Designing an antibody Fv against a TFIIS central domain-containing protein

The target, a TFIIS central domain-containing protein from Cunninghamellaceae, or possibly one domain of it: MSDTIRQKSTELLQHALGENERLAREIEQAIFDLNPQTDDAAYKNAIRSHVFNLKDPSNPSLKEKVLAGTIDPLWFAEMDANAMASLDRRQSNEILRRSSLLDSLDTEQAKPMKRDLDDPDGYHD

The starting antibody Fv: VH: QVQLVQSGAELKKPGSSVKVSCKASGYNLTKLIINWVKQAPGQGLEWIGRILRGSGLTHYNQDFKDKATLTVDKSTNTAYMELSSLRSEDTAVYYCARSKLGSLLDWGQGTLVTVSS VL: DIQMTQSPSTLSASVGDRVTITCKASENIGKDLSWYQQKPGKAPKLLIYGASTLHTGVPSRFSGSGSGTDFTLTISSLQPDDFATYYCGQGYLGTVTFGQGTKVEVK

A model of the two together, with the target as the first chain:
């Protein structure tokens, strides 16, 4: 993982968090440590997912709780896309149920509800 | 499969400190998050806090923030919990446990810490 | 902090009985609830996570249900190996708390 990619990831998180640099660095470090060092794609996908969900105006409770410290940075870094999307959104109950089952088996298959595609994001533009 | 092996029992005097170790071994330790749990004699389980192996990022139960200090040596995959200013109510079995999303999957065998004059 | 209240505190049962233990959270925790079994002198053991998912190696006579604030652990036909203390535990938003325990003992 290059330092350039990690610095960009931190900048994306910092912007999503209202310019809270310290919190962004903690979250980025946790996401980095929680993803295989041999799989840059897993790390990048985790960063994109967290940034996307922090910016999601239909789920403002996530960002508010992360900024307030109600959601611990390490716990936030562990959340997958379904868990993040469902914090205030009861209509995502089915997605949360499926994600919780898959995570508990410690097996993560691609669940592309949040996978769009990708490269018009913050890494390659 | 992760295995957690803790250091042996400790007999301590009030006012001293103790450092309990928890060595992880097994497959795929990059995501290792170690929690510490207290069980006083005849009592239930009380969460102390957790630490992420990679960065050493911690989260403490507020009741233990002035009692416990969690550290990790990632080169040996060993987590440590130091208890300071020991008192008789600190007498307990202390467990380490690996977690995912708040579930405690693999547990160490426990370390009895006894505080007596 | 989220408080977890188990019921009953002690339960006397015979081999073959259907055993039900309940756990109530002080706030909505979704399905972020686990059940643990502990025998005297041993570390706790995870039985169920995500409210209803059996952990690897756990016998199918154990089941869990519930979401939000009310959760249930059921043992469909109690076996001699099942006499133990059971704890519920939650990890919602990063703080972990446990119920006070339910001791299942021989009638």
């Amino acid at each position: 993982m290059s330092d350039t990619i990690r610095q960009k990831s931190t900048e994306l998180l910092q912007h999503a968090l209202g310019e809270n640099e310290r919190l962004a660095r903690e979250i980025e470090q946790a996401i980095f440590d929680l993803n295989p060092q041999t799989d840059d794609a897993a790390y990048k996908n985790a960063i994109r997912s967290h940034v996307f969900n922090l910016k999601d105006p239909s789920n403002p409770s996530l960002k508010e709780k992360v900024l307030a410290g109600t959601i611990d940075p390490l716990w936030f870094a562990e959340m997958d896309a379904n868990a993040m999307a469902s914090l205030d959104r009861r209509q995502s109950n089915e997605i949360l149920r499926r994600s919780s089952l898959l995570d508990s088996l410690d097996t993560e298959q691609a669940k592309p509800m949040k996978r769009d595609l990708d490269d018009p994001d913050g890494y390659h533009d | 499969q992760v295995q957690l092996v803790q250091s042996g029992a400790e007999l301590k005097k009030p006012g001293s400190s103790v450092k309990v170790s928890c060595k992880a071994s097994g497959y795929n330790l990059t995501k290792l998050i170690i929690n510490w749990v207290k069980q006083a004699p005849g009592q239930g389980l009380e969460w102390i806090g957790r630490i992420l192996r990679g960065s050493g990022l911690t989260h403490y139960n507020q009741d233990f923030k002035d009692k416990a200090t969690l550290t990790v040596d990632k080169s040996t995959n060993t987590a440590y919990m130091e208890l300071s200013s020991l008192r008789s109510e600190d007498t307990a079995v202390y467990y380490c446990a690996r977690s995912k999303l708040g579930s405690l999957l693999d547990w160490g065998q426990g370390t009895l810490v006894t505080v007596s004059s | 902090d989220i408080q977890m209240t188990q019921s009953p505190s002690t339960l006397s049962a015979s081999v073959g009985d259907r055993v039900t233990i309940t756990c109530k959270a002080s706030e909505n925790i979704g399905k972020d609830l686990s059940w643990y079994q502990q025998k005297p002198g041993k570390a706790p053991k995870l039985l169920i996570y995500g409210a209803s998912t059996l952990h690897t190696g756990v016998p199918s006579r154990f089941s869990g249900s519930g979401s939000g604030t009310d959760f249930t652990l059921t043992i469909s036909s109690l076996q001699p190996d099942d006499f133990a203390t059971y704890y519920c535990g939650q990890g919602y938003l990063g703080t972990v708390t446990f119920g006070q325990g339910t001791k299942v003992e021989v009638k």

The site includes the target's helical residues Gln29, Ala30, Asp33, Leu34, Leu74, Trp75 and Glu78 and its loop residues Ile71 and Asp72, a largely hydrophobic and acidic surface. Numbering is sequential along each chain, and antibody residues are marked heavy or light. All structures, and all verdicts on binding, are computed rather than measured. Each step mutates the template, meaning the best design so far.

Step 1. Problem: Light Tyr49, in the framework, hydrogen-bonds to the backbone of target Ser104 and Leu105, while light Leu93 in CDR-L3 rests on target Ile71 and Trp75. How would you characterise the effect of light p.Tyr49Lys + p.Leu93Met? Solution: Favourable: predicted binding improves, and both mutations enter the template. The pose shifts and the lysine has no lasting partner. The methionine keeps the leucine's contacts, adds target Lys65 and Thr70, and forms a backbone hydrogen bond with target Asp72. Its flexible reach may help, though neither mutation is tested alone.

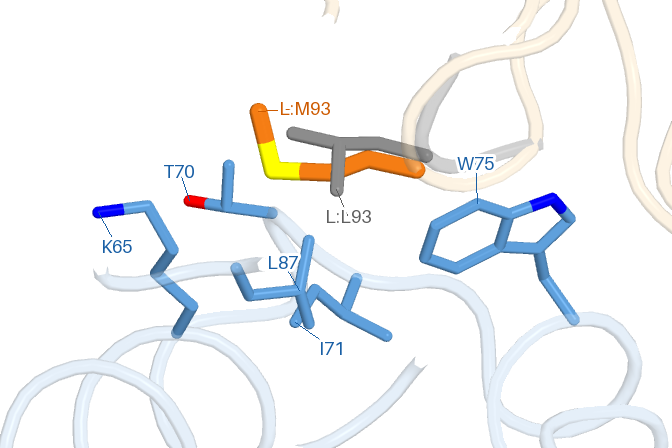
Light p.Leu93Met, with the old side chain gray, the new one orange, and target Lys65, Thr70, Ile71 and Trp75 blue. In every panel, a dashed line is a polar contact in that particular model; the discussion ignores those that don't recur across predictions.

Step 2. Problem: Light Asp32 in CDR-L1 only grazes target Trp75. What does light p.Asp32Phe do to the strength of the complex? Solution: It strengthens the modelled complex and is carried forward. The phenylalanine lies against target Trp75, whose indole probably prefers an aromatic neighbour to a carboxylate. Elsewhere, heavy Arg98 gains a salt bridge to target Asp125.

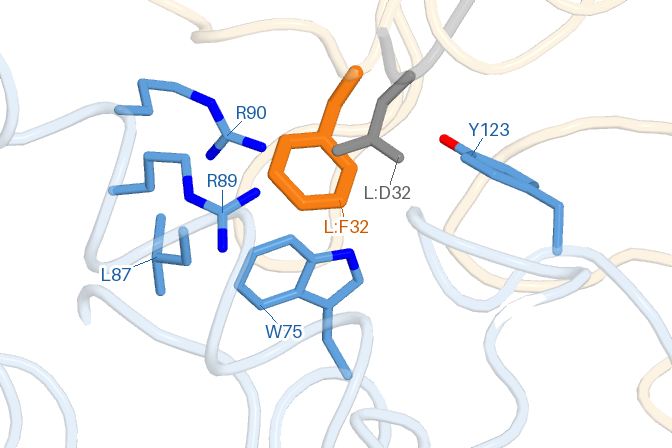
Light p.Asp32Phe with target Trp75, Leu87 and Arg90.

Step 3. Problem: In CDR-H3, heavy Arg98 pairs with target Asp125, heavy Leu101 touches target Trp75, Glu78, Met79 and Tyr123, and heavy Ser103 also meets that tyrosine. Light Gly30 in CDR-L1 skims target Arg90. May I ask whether heavy p.Arg98Ser + p.Leu101Ser + p.Ser103Thr + light p.Gly30Glu is good or bad news? Solution: Good news for predicted binding, and this becomes the template. In a shifted pose, light Glu30 forms a salt bridge with target Arg90, and light Tyr92 hydrogen-bonds to target Gln91. The mutated heavy residues keep only the backbone hydrogen bond from position 101 to target Glu78. The new polar contacts may outweigh the losses, but no single mutation can take the credit.

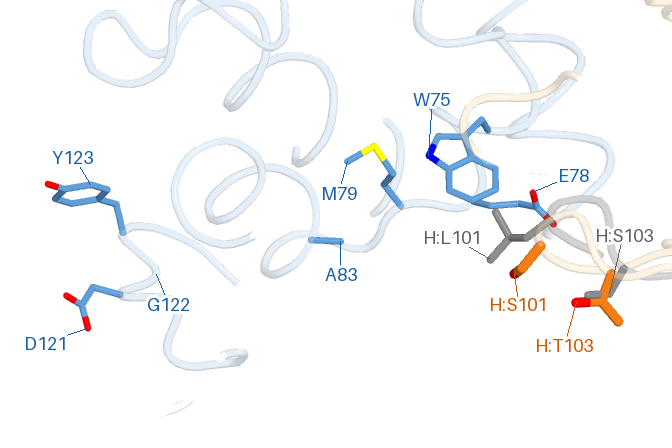
Heavy p.Leu101Ser + p.Ser103Thr with target Trp75, Glu78, Met79 and Tyr123.

Step 4. Problem: Heavy Leu57 in CDR-H2 leans on target Glu26. How would you characterise heavy p.Leu57Thr? Solution: Unfavourable: predicted binding suffers greatly, so the template stands. The threonine makes no stable contact, the pose moves, and heavy Arg50 trades its salt bridge with target Asp72 for one with Glu78. Leucine's longer nonpolar side chain may brace this edge of the interface.

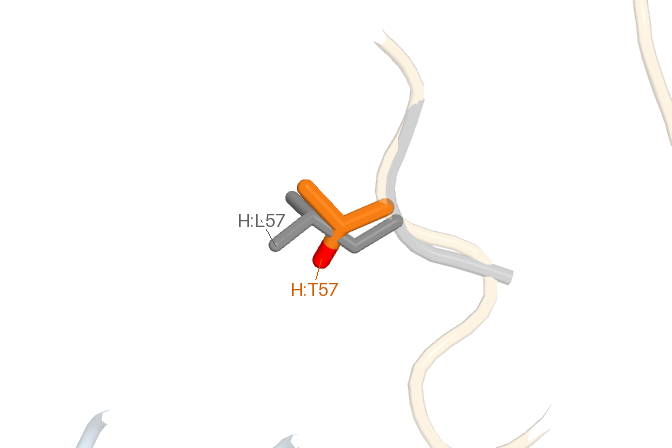
Heavy p.Leu57Thr, with the old binder laid onto the new pose and no target residue near enough to draw.

Step 5. Problem: Heavy Gly102 in CDR-H3 scarcely meets target Trp75. What does heavy p.Gly102Arg do to the complex? Solution: It sharply weakens the modelled complex and is dropped. The arginine hydrogen-bonds to the backbone of target Glu78, but the antibody sits differently, suggesting that the template's pose lacks room for so large a side chain.

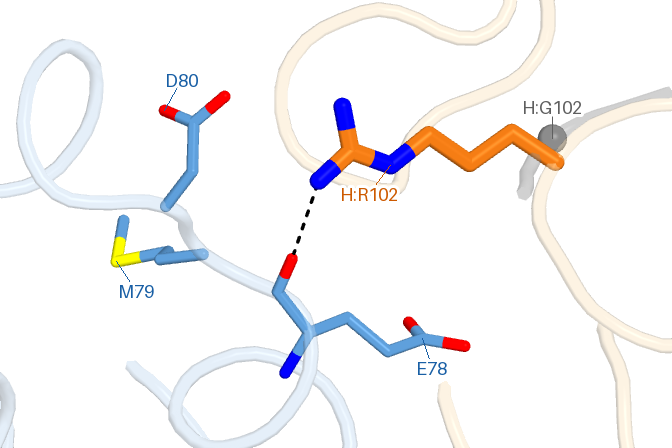
Heavy p.Gly102Arg with target Glu78, Met79 and Asp80, the old binder laid onto the new pose.

Step 6. Problem: Light Glu30 pairs with target Arg90, and light Met93 lies along target Thr70, Ile71 and Asp72. Is light p.Glu30Tyr + p.Met93Tyr good or bad news? Solution: Very bad news for predicted binding, and the template stays. Light Tyr30 touches target Arg90 without a salt bridge. Light Tyr93 hydrogen-bonds to target Lys65 but loses the backbone bond to Asp72, and in the shifted pose light Tyr92 leaves target Trp75 and Gln91. Either lost charge or added bulk could be responsible.

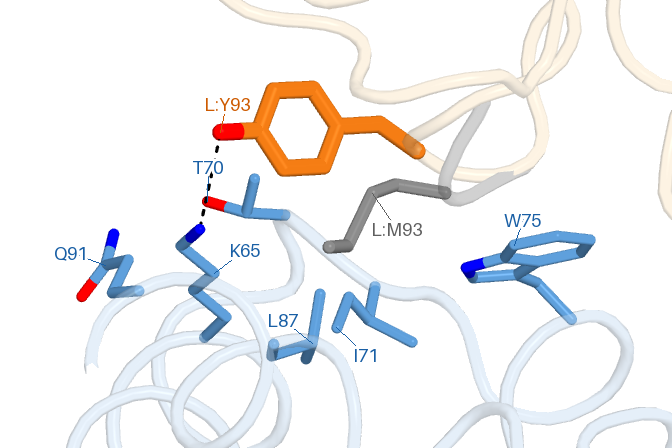
Light p.Met93Tyr with target Lys65, Thr70, Ile71 and Trp75.

Step 7. Problem: Heavy Lys31 in CDR-H1 touches target Leu34 and Pro36, and heavy Leu52 in CDR-H2 covers target Ala30, Asp33 and Leu74. Light Gly91 grazes target Trp75, while light Tyr92 engages target Trp75 and Gln91. How would you characterise heavy p.Lys31Tyr + p.Leu52Gly + light p.Gly91Glu + p.Tyr92Asp? Solution: Strongly unfavourable in the prediction, so the set is discarded. No reliable pose emerges to explain why, although losing leucine's bulk and placing acids beside a tryptophan are plausible costs.

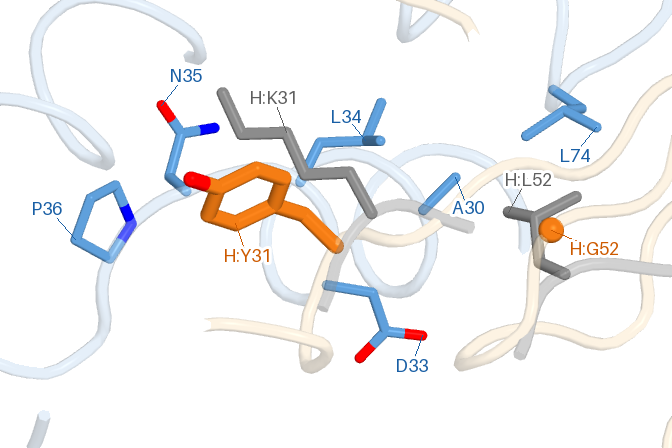
Heavy p.Lys31Tyr + p.Leu52Gly with target Ala30, Asp33, Leu34, Pro36 and Leu74.

Step 8. Problem: Heavy Leu52 sits among target Ala30, Asp33 and Leu74, and heavy Gly102 brushes target Trp75. What does heavy p.Leu52Gly + p.Gly102Glu do to the complex? Solution: It greatly weakens computed binding and is not kept. The new glycine hardly reaches target Leu74, while the glutamate presses against target Trp75. A cavity, or an extra acid near an acidic surface, may be the cause.

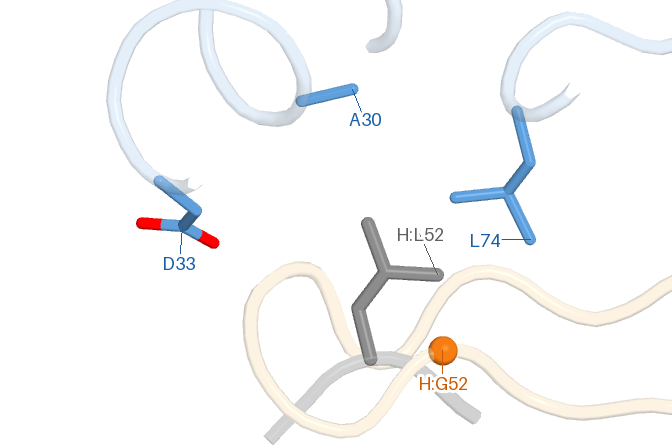
Heavy p.Leu52Gly with target Ala30, Asp33 and Leu74.

Step 9. Problem: Heavy Arg50 in CDR-H2 forms a salt bridge with target Asp72 and rests on Leu74. May I ask what news heavy p.Arg50Tyr brings? Solution: Neither good nor bad: predicted binding is about the same, and the template keeps arginine. The tyrosine touches both target residues and hydrogen-bonds to Asp72, while heavy His59 loses its own bond to that aspartate. A long hydrogen-bond donor can apparently stand in for the charge.

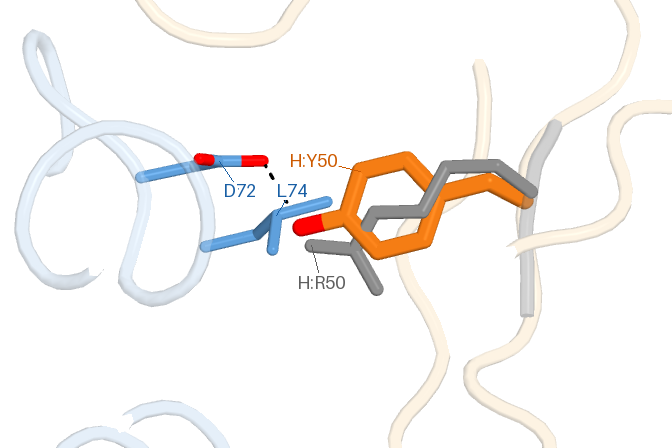
Heavy p.Arg50Tyr with target Asp72 and Leu74.

Step 10. Problem: Heavy Lys100 in CDR-H3 has only glancing contact with target Glu78. How would you characterise heavy p.Lys100Met? Solution: Unfavourable: predicted binding suffers badly, and lysine stays. The methionine meets target Asp80, but the pose shifts, taking heavy Lys31 off target Leu34 and Pro36, and heavy Ile33 off target Leu74. The positive charge may help orient the loop near the target's acids even without a salt bridge.

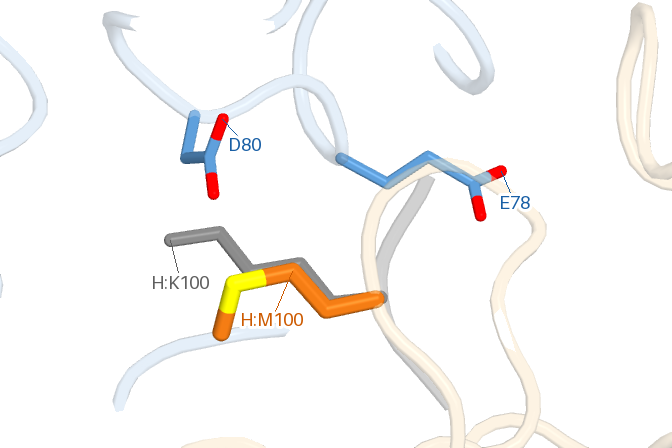
Heavy p.Lys100Met with target Glu78 and Asp80, the old binder laid onto the new pose.

Step 11. Problem: Heavy Arg50 still engages target Asp72 and Leu74. What does heavy p.Arg50Asn do to the complex? Solution: It makes the modelled complex far weaker and is rejected. Asparagine misses target Asp72 and only skims Leu74. Since uncharged tyrosine is tolerated here, the likely shortfall is reach.

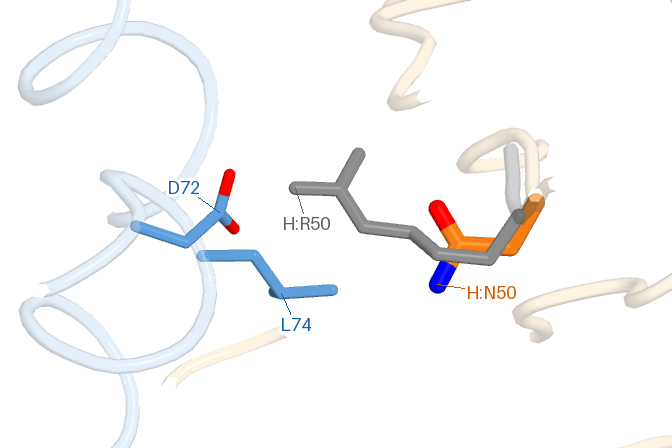
Heavy p.Arg50Asn with target Asp72 and Leu74.

Step 12. Problem: Heavy Leu52 contacts target Ala30, Asp33 and Leu74, heavy Ser101 bonds to target Glu78, heavy Gly102 grazes target Trp75, and light Glu30 pairs with target Arg90. Is heavy p.Leu52Ile + p.Ser101Thr + p.Gly102Ser + light p.Glu30Gly good or bad news? Solution: Very bad news for expected binding, so nothing is kept. The pose is too uncertain for contacts to be read. Glycine cannot make the salt bridge, but the subtler mutations may also contribute.

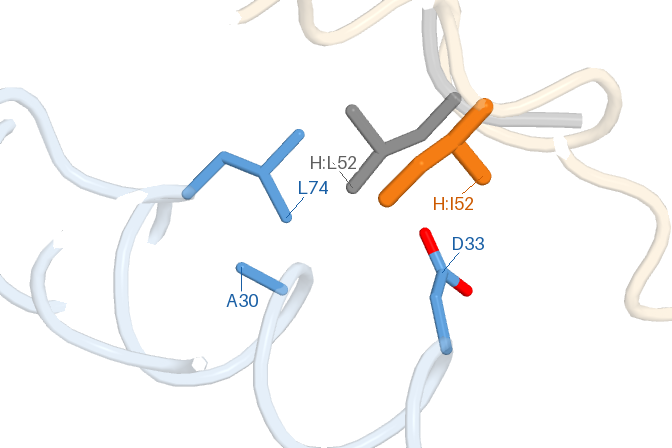
Heavy p.Leu52Ile with target Ala30, Asp33 and Leu74.

Step 13. Problem: Heavy Thr30 in CDR-H1 skims target Asp33 and Pro36, and heavy Ser101 bonds to target Glu78. Light Phe32 and Tyr92 lie against target Trp75, the tyrosine also bonding to target Gln91. How would you characterise heavy p.Thr30Ile + p.Ser101Thr + light p.Phe32Tyr + p.Tyr92Leu? Solution: Unfavourable: predicted binding falls steeply, and the template holds. Heavy Ile30 stays peripheral, and heavy Thr101 and light Tyr32 preserve the old contacts. Light Leu92 loses target Gln91 and hardly meets Trp75, while light Met93 loses its bond to target Asp72. A loosened CDR-L3 is a plausible cause.

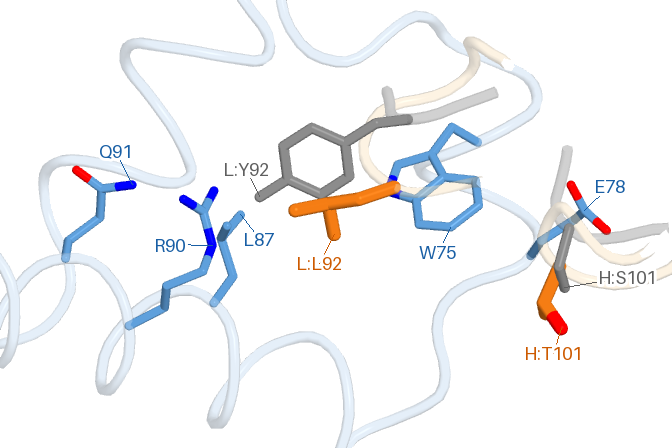
Heavy p.Ser101Thr + light p.Tyr92Leu with target Trp75, Glu78, Arg90 and Gln91.

Step 14. Problem: Heavy Ser55 in CDR-H2 touches target Gln29 and hydrogen-bonds to Asp33, and heavy Ser101 bonds to target Glu78. Light Tyr92 engages target Trp75 and Gln91, and light Met93 follows target Thr70 to Asp72. What does heavy p.Ser55Thr + p.Ser101Leu + light p.Tyr92Leu + p.Met93Phe do to the complex? Solution: It weakens the computed complex severely and is set aside. Heavy Thr55 keeps serine's contacts, and heavy Leu101 and light Phe93 add packing around target Trp75. The bond to target Gln91 disappears, as does light Glu30's packing against target Arg90. These losses may matter, but the contacts do not fully explain the drop.

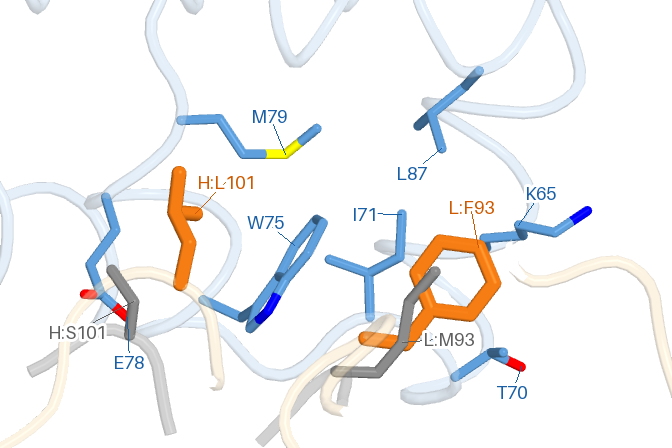
Light p.Met93Phe + heavy p.Ser101Leu with target Ile71, Trp75, Glu78, Met79 and Leu87.

Step 15. Problem: Heavy Leu52 and Ser55 both meet target Asp33 and its neighbours, while light Phe32 and Tyr92 share target Trp75. May I ask whether heavy p.Leu52Phe + p.Ser55Ala + light p.Phe32Leu + p.Tyr92Ser is good or bad news? Solution: Very bad news for predicted binding, and the template is unchanged. The antibody cannot be placed with confidence. Removing a hydrogen-bonding hydroxyl along with the tryptophan's aromatic partners may undermine both chains' hold.

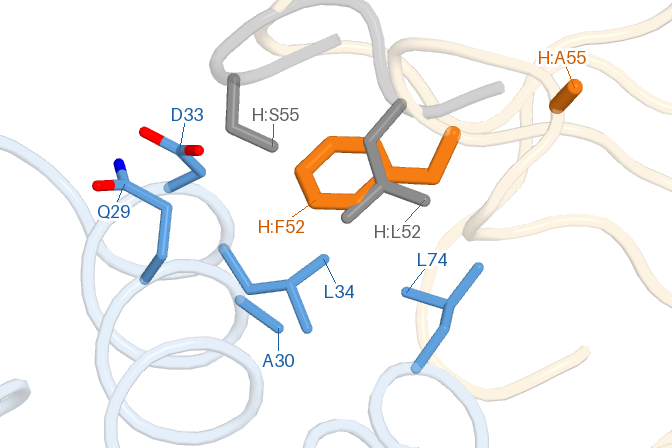
Heavy p.Leu52Phe + p.Ser55Ala with target Gln29, Ala30, Asp33 and Leu74.

Step 16. Problem: Heavy Leu57 rests on target Glu26, heavy Ser101 bonds to target Glu78, and heavy Gly102 and light Gly91 brush target Trp75. How would you characterise heavy p.Leu57Lys + p.Ser101Thr + p.Gly102Ala + light p.Gly91Gln? Solution: Unfavourable: expected binding suffers greatly, and the set is dropped. Without a trustworthy pose, crowding at the former glycines is only a guess.

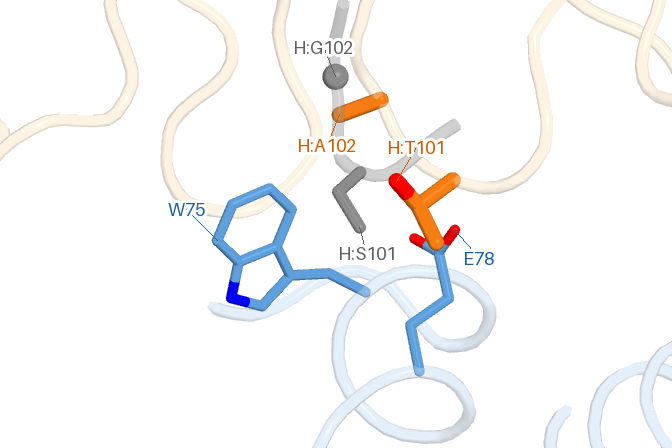
Heavy p.Ser101Thr + p.Gly102Ala with target Trp75 and Glu78, the variant laid onto the template's pose.

Step 17. Problem: Heavy Ile33 and Arg50 touch target Leu74, the arginine also pairing with target Asp72. Light Gly91 skims target Trp75, and light Met93 lines target Thr70 to Asp72. What does heavy p.Ile33Leu + p.Arg50Ala + light p.Gly91Ala + p.Met93Ala do to the complex? Solution: It weakens predicted binding drastically and is not adopted. No dependable structure shows why, but alanine probably lacks the reach of arginine and methionine.

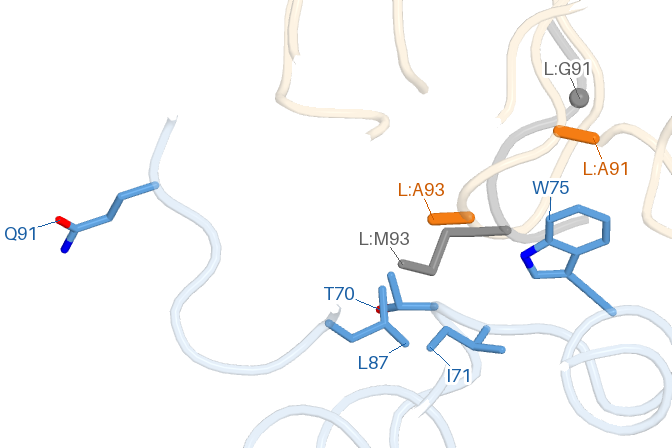
Light p.Met93Ala + p.Gly91Ala with target Thr70, Ile71 and Trp75.

The best design is the template from step 3, predicted to bind far better than the start and modelled with a confident interface. It carries heavy p.Arg98Ser + p.Leu101Ser + p.Ser103Thr and light p.Gly30Glu + p.Asp32Phe + p.Tyr49Lys + p.Leu93Met.

Its sequence: VH: QVQLVQSGAELKKPGSSVKVSCKASGYNLTKLIINWVKQAPGQGLEWIGRILRGSGLTHYNQDFKDKATLTVDKSTNTAYMELSSLRSEDTAVYYCASSKSGTLLDWGQGTLVTVSS VL: DIQMTQSPSTLSASVGDRVTITCKASENIEKFLSWYQQKPGKAPKLLIKGASTLHTGVPSRFSGSGSGTDFTLTISSLQPDDFATYYCGQGYMGTVTFGQGTKVEVK

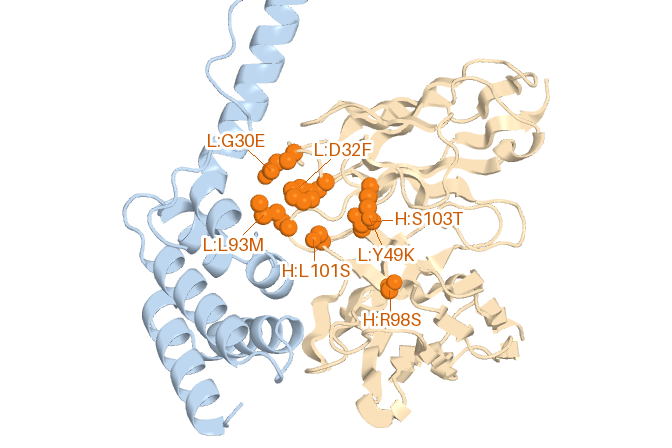
The whole final complex, with the target pale blue, the binder pale orange and the side chains that differ from the start as orange spheres.

On the light chain, the predictions favour aromatic partners for target Trp75: light Phe32, the only gain isolated by a single mutation, and light Tyr92, which also bonds to target Gln91. Grouped mutations suggest an acid at light 30 for target Arg90, and a flexible hydrophobic residue at light 93 that covers target Thr70 and Ile71 while its backbone bonds to Asp72.

On the heavy chain, they favour arginine or tyrosine at position 50 to reach target Asp72 and Leu74, and leucine at 57 against target Glu26. The best model also keeps heavy Ile33 and Leu52 as hydrophobic cover for target Leu74, with hydrogen bonds from heavy Ser55, His59 and the Ser101 backbone to target Asp33, Asp72 and Glu78, respectively.

The predictions argue against shortening heavy 50 or 57, removing the charge of heavy Lys100, or putting a large side chain in place of heavy Gly102. Extra hydrophobic contact does not guarantee better predicted binding, and residues that hardly meet the target may still be holding the pose.